# Designing an antibody Fv against Aeromonas nucleoside 2-deoxyribosyltransferase

Target sequence: MKKVFIVVPFNQLVDTQLPRYLVRELLLKREGSLVLNPAVLPLGLEESEYAKICMALLSIAQEVHFLPGWESDRVSRALHAMAQTGEQVIHLDGLVSVSASHVERGCYEQES

Starting Fv, with its heavy chain (HC) and light chain (LC) each numbered sequentially: VH: EVQLVESGGGLVQPGGSLRLSCAASEFTVSDYAMSWVRQAPGKGLEWVSVIFVSGVTEYADSVKGRFTISRDSSKNTLYLQMNSLRAEDTAVYYCARARYLLLLEYWGQGTLVTVSS VL: DIQMTQPPSPLFASVGDRVTITCRASQSIFKALAWYQQKPGKAPKLLIYKAKKLESGVPSRFSGSGSETEFTLTISSLQPDDFATYYCQQHLVEPVTFGQGTKVEIK

Structure prediction before any mutation:
């Protein structure tokens, strides 16, 4: 079973954007993936604690998904840098936020 | 070939202001994360600020609240507005284009800022 | 903040020598480490990124190794063009931090 980590920005854990990470989890589960979604963690963690847990989750995943808005968050930027040096398949959603028309796009950035 | 040309450096008194420019060629500045890095005479490199593709900015603590990074896509130019300048801000200021957000792949030749009475 | 440490400096060497320069991070940066070369009056030039990846156009006598907290830049056979100051940089997270530099000087 493929392990997929979903990057959830620390600054979006109590944000109106949170549901889109839950939707991504549901879609991945329908495809048969084991989903590592940090949105299920208790609220109230410090940024450093959240980062530590997320780095551990990333380290065991085969694939990592970033949704639009991840660049605004220091933890998400560090997770991106970590993933770039690792073996995970990186999925970047090239869509602009929820204001855009629905367009299905799956892509990732790998070193060659 | 990618080129970055800094300008706007010079001599300024403590408490003064200065605006640095970094003109880019062969790429669009808004398509990349862009950073400012400074080097005091005879010293090492110190990162100053970054602007990411999204427009999010981050600053070193030593300049936060005094310096503002910005860009103008129509002029393909990166800026650093420096206010409330101090003697310790004396340095050569480089602009740099990033790969992977913070990897500084291309650097300009720098512009000297001297802050003295 | 992640501190980067480069001991020692200066490093004296002769043309043809194998030169190693070390860099230590205060906490794990995985492989998010870059090496730069800087000559007097010039901007830094990227040599190595992701600890081991050689930047395009950089001579193959340069190589990088390490992960987590300890990293090494190696010049397999020092050339006259290689006398310069070398900086390591973590590219994991801001604030971006550099080592203090290691100057390679002629013996």

Every structure and outcome described here is computed, and none comes from a binding measurement.

## LC Lys53→Tyr

LC Lys53, in CDR-L2, has no lasting contact with the target. Mutating it to tyrosine is predicted to leave binding about the same. The aromatic ring finds no steady partner either, and the starting design remains the current lead.

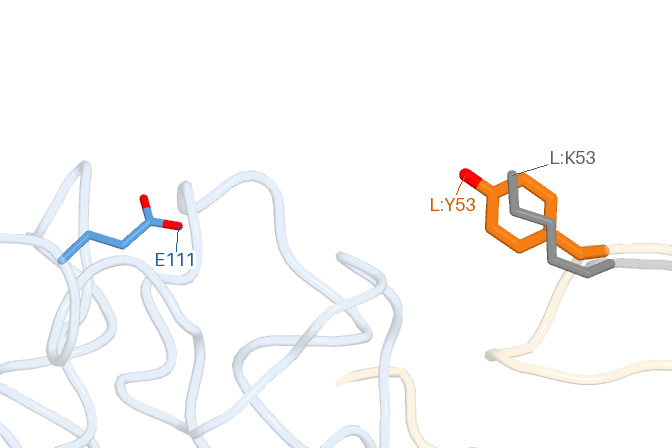
LC Lys53→Tyr near target Glu111, with the old side chain gray, the new one orange and target residues blue. In every panel, a dashed line is a polar contact in that particular model; the text goes by what most predictions agree on, which may be fewer bonds.

## LC His91→Tyr

LC His91, in CDR-L3, only grazes target Ala81. With tyrosine here, predicted binding hardly changes, so the lead stays. The larger ring brushes target Ala81 and Thr85, and the pose shifts. LC Leu92 gains contact with target Ala78 while HC Ser54 loses its backbone hydrogen bond to target Glu71, changes that may offset each other.

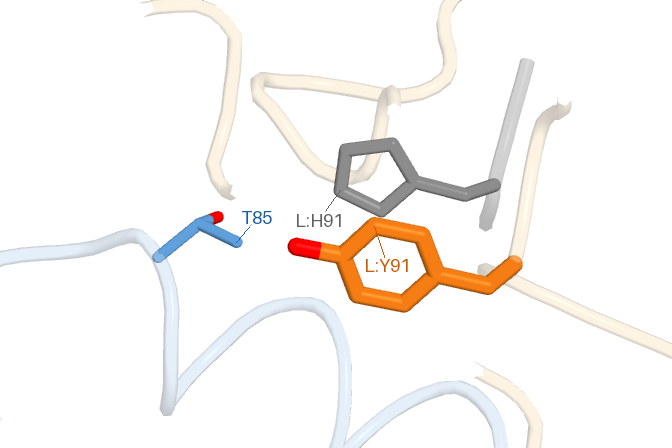
LC His91→Tyr, shown with target Thr85.

## LC Lys53→Ser

This variant puts a small polar side chain in place of the unengaged LC Lys53. No appreciable effect on binding is predicted, and lysine is kept. The pose moves, but serine also stays out of steady contact, suggesting that this position contributes little.

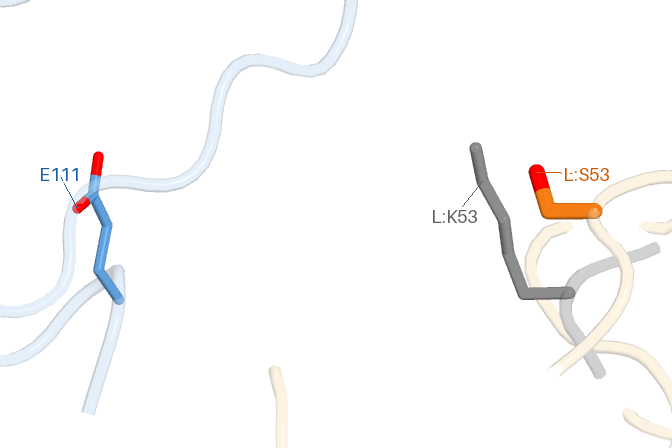
LC Lys53→Ser, shown with target Glu111.

## HC Val53→Leu

HC Val53, in CDR-H2, lightly touches target Glu71. Lengthening it to leucine is predicted to neither strengthen nor weaken binding, and valine stays. The contact remains marginal, and an extra hydrophobic carbon probably offers little to a charged neighbor.

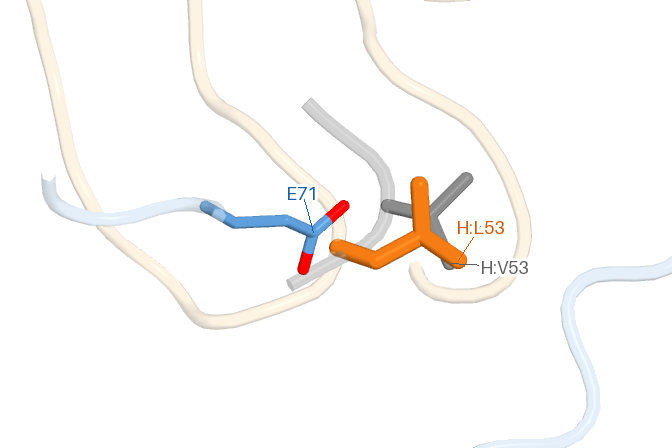
HC Val53→Leu, shown with target Glu71.

## HC Val53→Arg

Arginine brings a positive charge to the same position beside target Glu71. Predicted binding is again comparable to that of the current lead, which is retained. Arginine forms a salt bridge with Glu71, and LC Glu94 gains side-chain contact with target Arg74. However, the pose shifts and HC Ser54 loses its backbone hydrogen bond to Glu71, so the variant may simply trade one polar interaction for another.

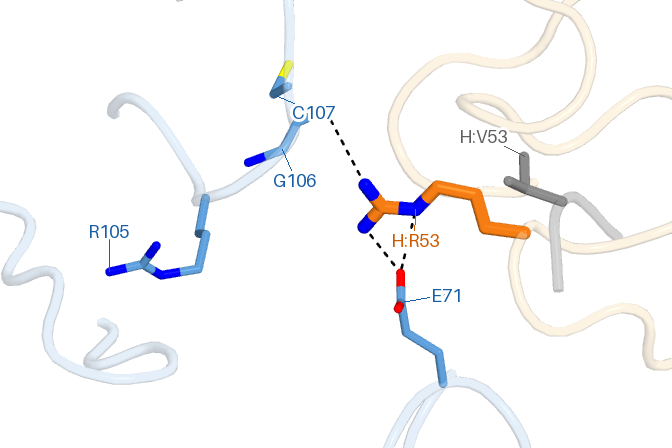
HC Val53→Arg, shown with target Glu71, Arg105, Gly106 and Cys107.

## HC Leu101→Ser

HC Leu101, in CDR-H3, rests against target Trp70 and Arg77. Replacing it with serine is predicted to weaken binding, and the mutation is dropped. Serine just reaches target His80, and the pose changes. The likely cost is the nonpolar surface that leucine lays against the tryptophan ring and the arginine side chain.

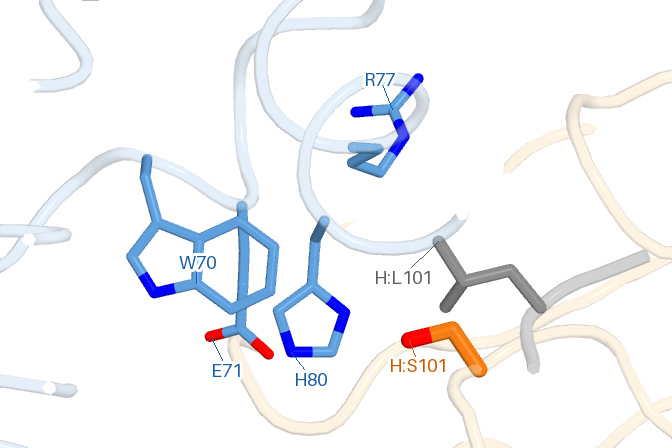
HC Leu101→Ser, shown with target Trp70, Glu71, Arg77 and His80.

## HC Leu102→Tyr

The neighboring HC Leu102 makes no consistent contact with the target. Tyrosine here is predicted to strengthen binding, and this variant becomes the current lead. The new residue hydrogen-bonds to target Arg77 and lies against target Ala81. Its longer reach and polar tip probably let it engage a helix that leucine leaves untouched.

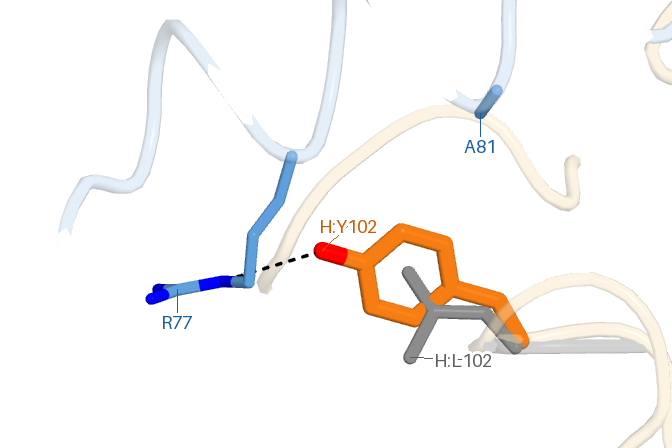
HC Leu102→Tyr with target Arg77 and Ala81, the old binder superposed on the new pose.

## HC Tyr102→Met

Methionine now replaces HC Tyr102, the partner of target Arg77 and Ala81. The prediction is weaker binding, so tyrosine is carried forward. Like leucine, methionine makes no steady contact, and a new contact between LC Leu92 and target Ala78 does not compensate. Both aliphatic residues lack the ring and hydroxyl that seem to suit this site.

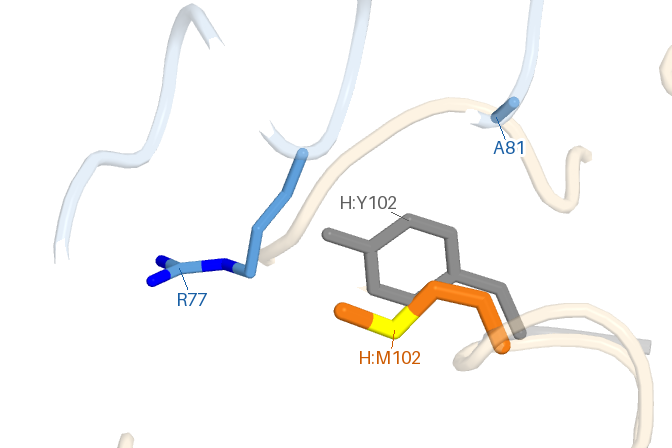
HC Tyr102→Met, shown with target Arg77 and Ala81.

## HC Glu58→Met

HC Glu58, in CDR-H2, lies along target Arg77 and forms a salt bridge with it. Mutation to methionine is predicted to weaken binding greatly, and glutamate stays. Methionine still touches Arg77 but cannot pair with its charge, which is the probable cause. As the pose shifts, HC Phe52 gains contact with target Glu71, but HC Tyr102, LC Leu92 and LC Val93 separate from target Ala81, Met82 and Arg74, respectively.

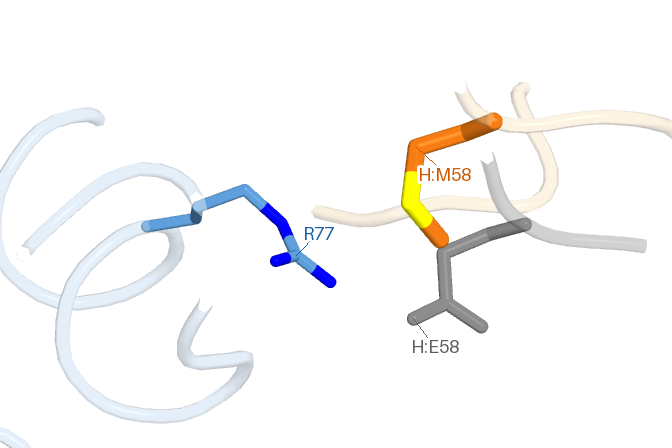
HC Glu58→Met, shown with target Arg77.

## HC Phe52→Trp

The ring of HC Phe52, also in CDR-H2, sits against target Arg77. Enlarging it to tryptophan brings a large drop in predicted binding, and the lead is unchanged. The variant cannot be placed reliably on the target, so its contacts offer no explanation. One possibility is that the indole is too bulky for the crowded space around Arg77.

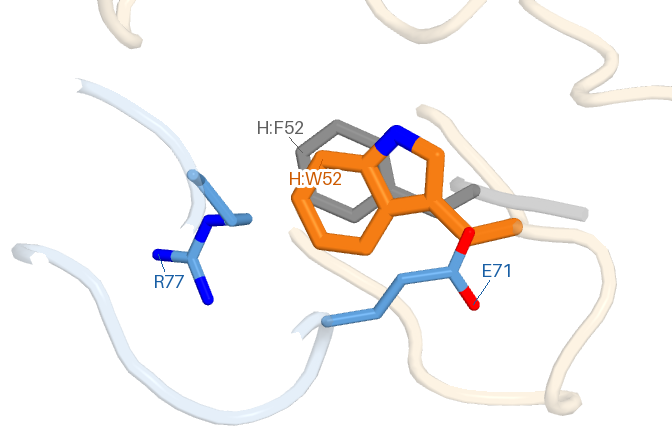
HC Phe52→Trp, shown with target Glu71 and Arg77.

## LC Phe30→Gly

LC Phe30, in CDR-L1, covers target Met55 and Met82. Removing its side chain is predicted to make little difference to binding, and the lead keeps phenylalanine. Glycine retains only a faint contact with Met82. The contacts do not explain why losing this hydrophobic packing is tolerated.

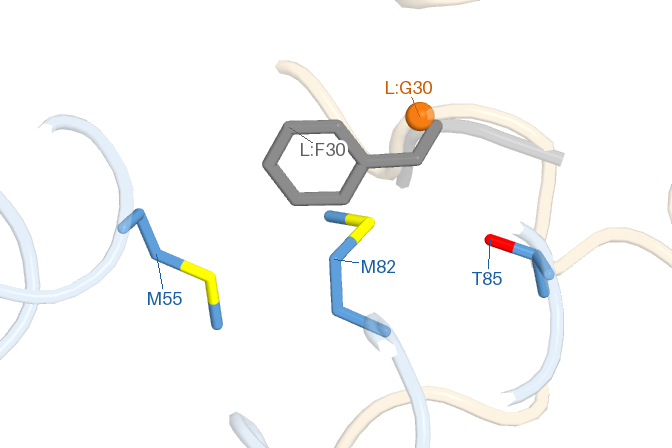
LC Phe30→Gly, shown with target Met55, Met82 and Thr85.

## LC Glu94→Asp

LC Glu94, in CDR-L3, makes a backbone hydrogen bond to target Arg74 and a salt bridge with target Arg77. Shortening it to aspartate is predicted to strengthen binding, making this variant the current lead. Aspartate preserves those interactions and adds a salt bridge with Arg74, although HC Tyr102 loses contact with target Ala81. The shorter side chain appears to hold its carboxylate where both arginines can reach it.

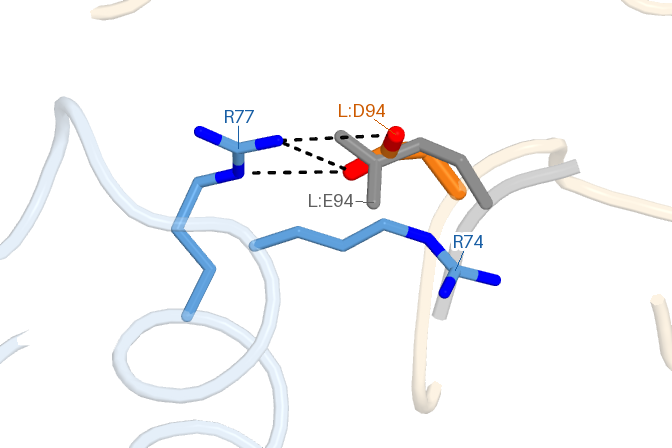
LC Glu94→Asp, shown with target Arg74 and Arg77.

## HC Leu101→Gly

In the current lead, HC Leu101 touches target Trp70, Arg77 and His80. Glycine in its place is predicted to weaken binding and is not adopted. The position loses all steady contact, the pose shifts, and HC Tyr100 parts from target Glu109. As with serine, missing hydrophobic bulk is the likely reason.

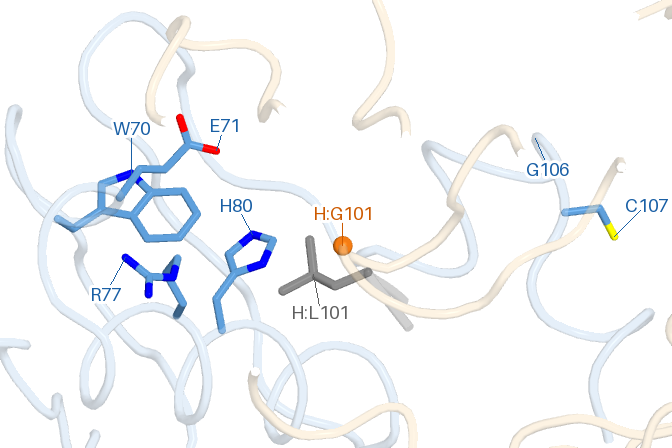
HC Leu101→Gly, shown with target Trp70, Glu71, Arg77, His80, Gly106 and Cys107.

## LC Ile29→Val

LC Ile29, in CDR-L1, does not engage the target. Trimming it to valine leaves predicted binding essentially level, and isoleucine stays. Valine makes no steady contact either. HC Tyr100 again loses target Glu109, which suggests that this contact matters little.

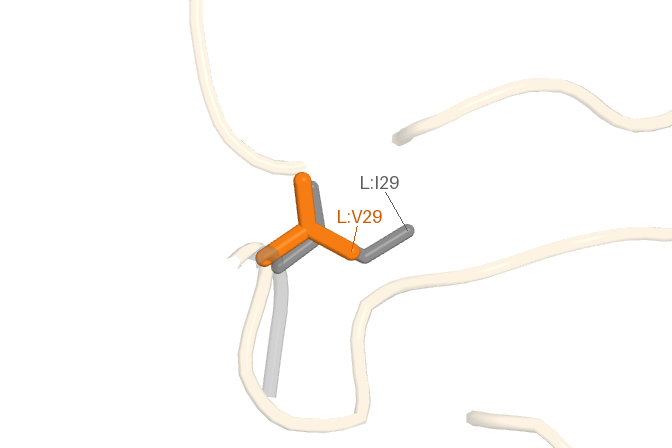
LC Ile29→Val, with no target residue near enough to draw.

## LC Leu92→Trp

LC Leu92, in CDR-L3, nestles against target Ala81 and Met82. Tryptophan here is predicted to weaken binding, so leucine is retained. The indole keeps those partners, reaches target Met55 and Ala78, and hydrogen-bonds to the Ala78 backbone. Meanwhile LC Val93 loses target Arg74, and HC Tyr100 loses target Glu109. The bulky ring may gain its contacts at the expense of the surrounding fit.

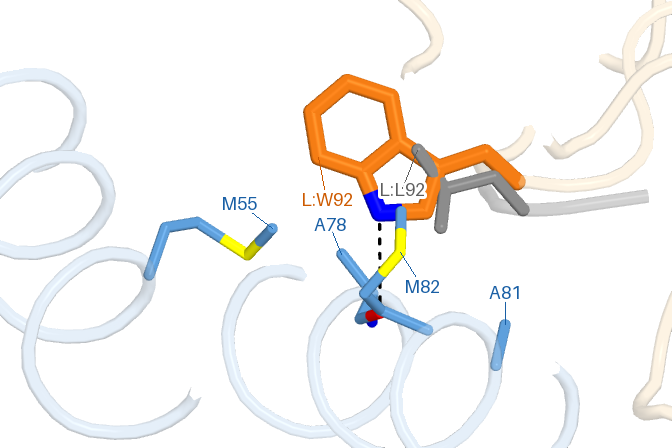
LC Leu92→Trp, shown with target Met55, Ala78, Ala81 and Met82.

## LC Leu92→Glu

This variant puts a negative charge where LC Leu92 meets target Ala81 and Met82. A large loss of binding is predicted, and the current lead stands. No dependable arrangement of the complex emerges, so the reason is uncertain. Burying a carboxylate against this nonpolar patch would plausibly be costly.

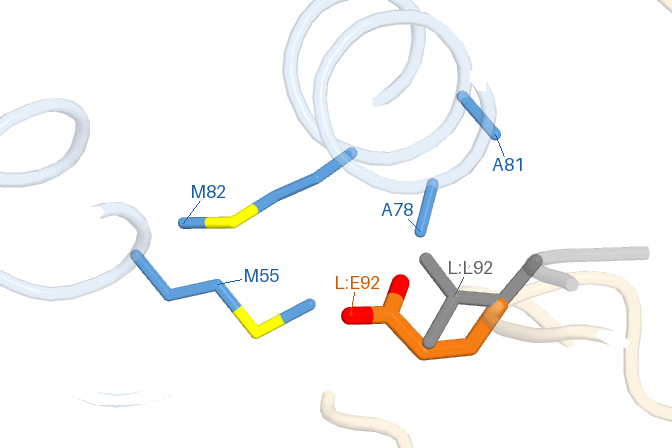
LC Leu92→Glu superposed on the earlier design's pose, with target Met55, Ala78, Ala81 and Met82.

## HC Tyr32→Gln

In the current lead, HC Tyr32 of CDR-H1 hydrogen-bonds to target Glu104 and touches target Gly106. Glutamine is predicted to bind about equally well, and tyrosine is kept. The new residue has no steady partner, and HC Tyr100 loses target Glu109. These target residues all lie in a loop, which may contribute little to binding.

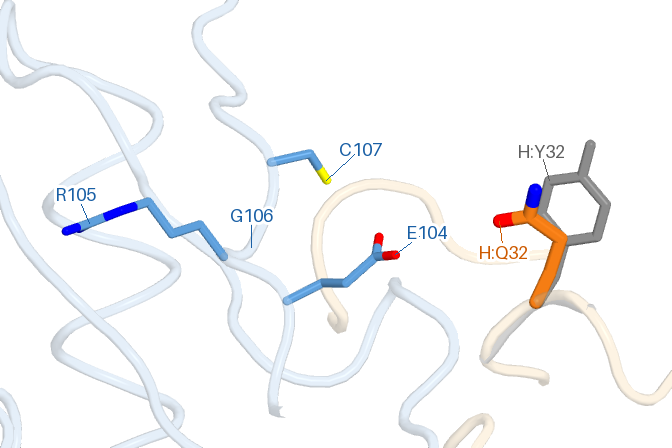
HC Tyr32→Gln, shown with target Glu104, Arg105, Gly106 and Cys107.

## The resulting design

The best design carries HC Leu102→Tyr and LC Glu94→Asp. It is predicted to bind more strongly than the starting Fv, with moderate confidence in the modelled interface.

Final sequence: VH: EVQLVESGGGLVQPGGSLRLSCAASEFTVSDYAMSWVRQAPGKGLEWVSVIFVSGVTEYADSVKGRFTISRDSSKNTLYLQMNSLRAEDTAVYYCARARYLYLLEYWGQGTLVTVSS VL: DIQMTQPPSPLFASVGDRVTITCRASQSIFKALAWYQQKPGKAPKLLIYKAKKLESGVPSRFSGSGSETEFTLTISSLQPDDFATYYCQQHLVDPVTFGQGTKVEIK

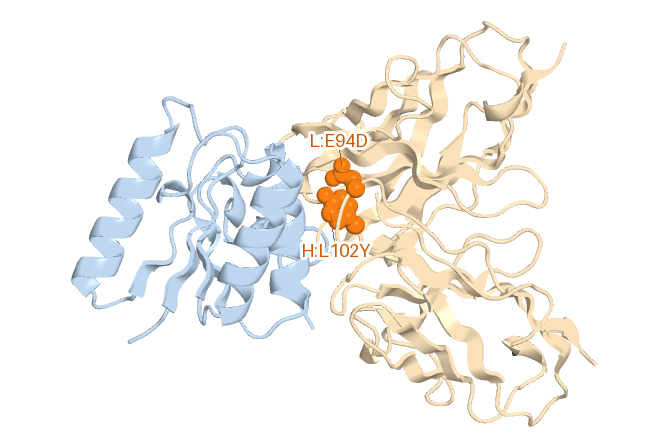
The final complex, with the target pale blue, the binder pale orange and side chains that differ from the start as orange spheres.

## What this target wants from a binder

The predictions favor an interface built around target Arg77 and its helical neighbors. Acidic residues suit the arginines: glutamate at HC 58 pairs with Arg77, and aspartate at LC 94 bridges Arg74 and Arg77. Tyrosine at HC 102 adds a hydrogen bond to Arg77 that neither leucine nor methionine supplies, while phenylalanine at HC 52 rests against the same arginine.

On either side, the predictions favor medium-sized hydrophobic side chains: leucine at HC 101 against target Trp70, Arg77 and His80, and leucine at LC 92 against target Ala81 and Met82. The mutations tried at HC 32 and 53 and at LC 29, 30, 53 and 91 have little predicted effect, even when they make or break contacts.

The predictions argue against removing the charge at HC 58, shrinking HC 101, placing an acid at LC 92, or putting tryptophan at HC 52 or LC 92. They favor matching charge and size along the target helix over simply adding contacts.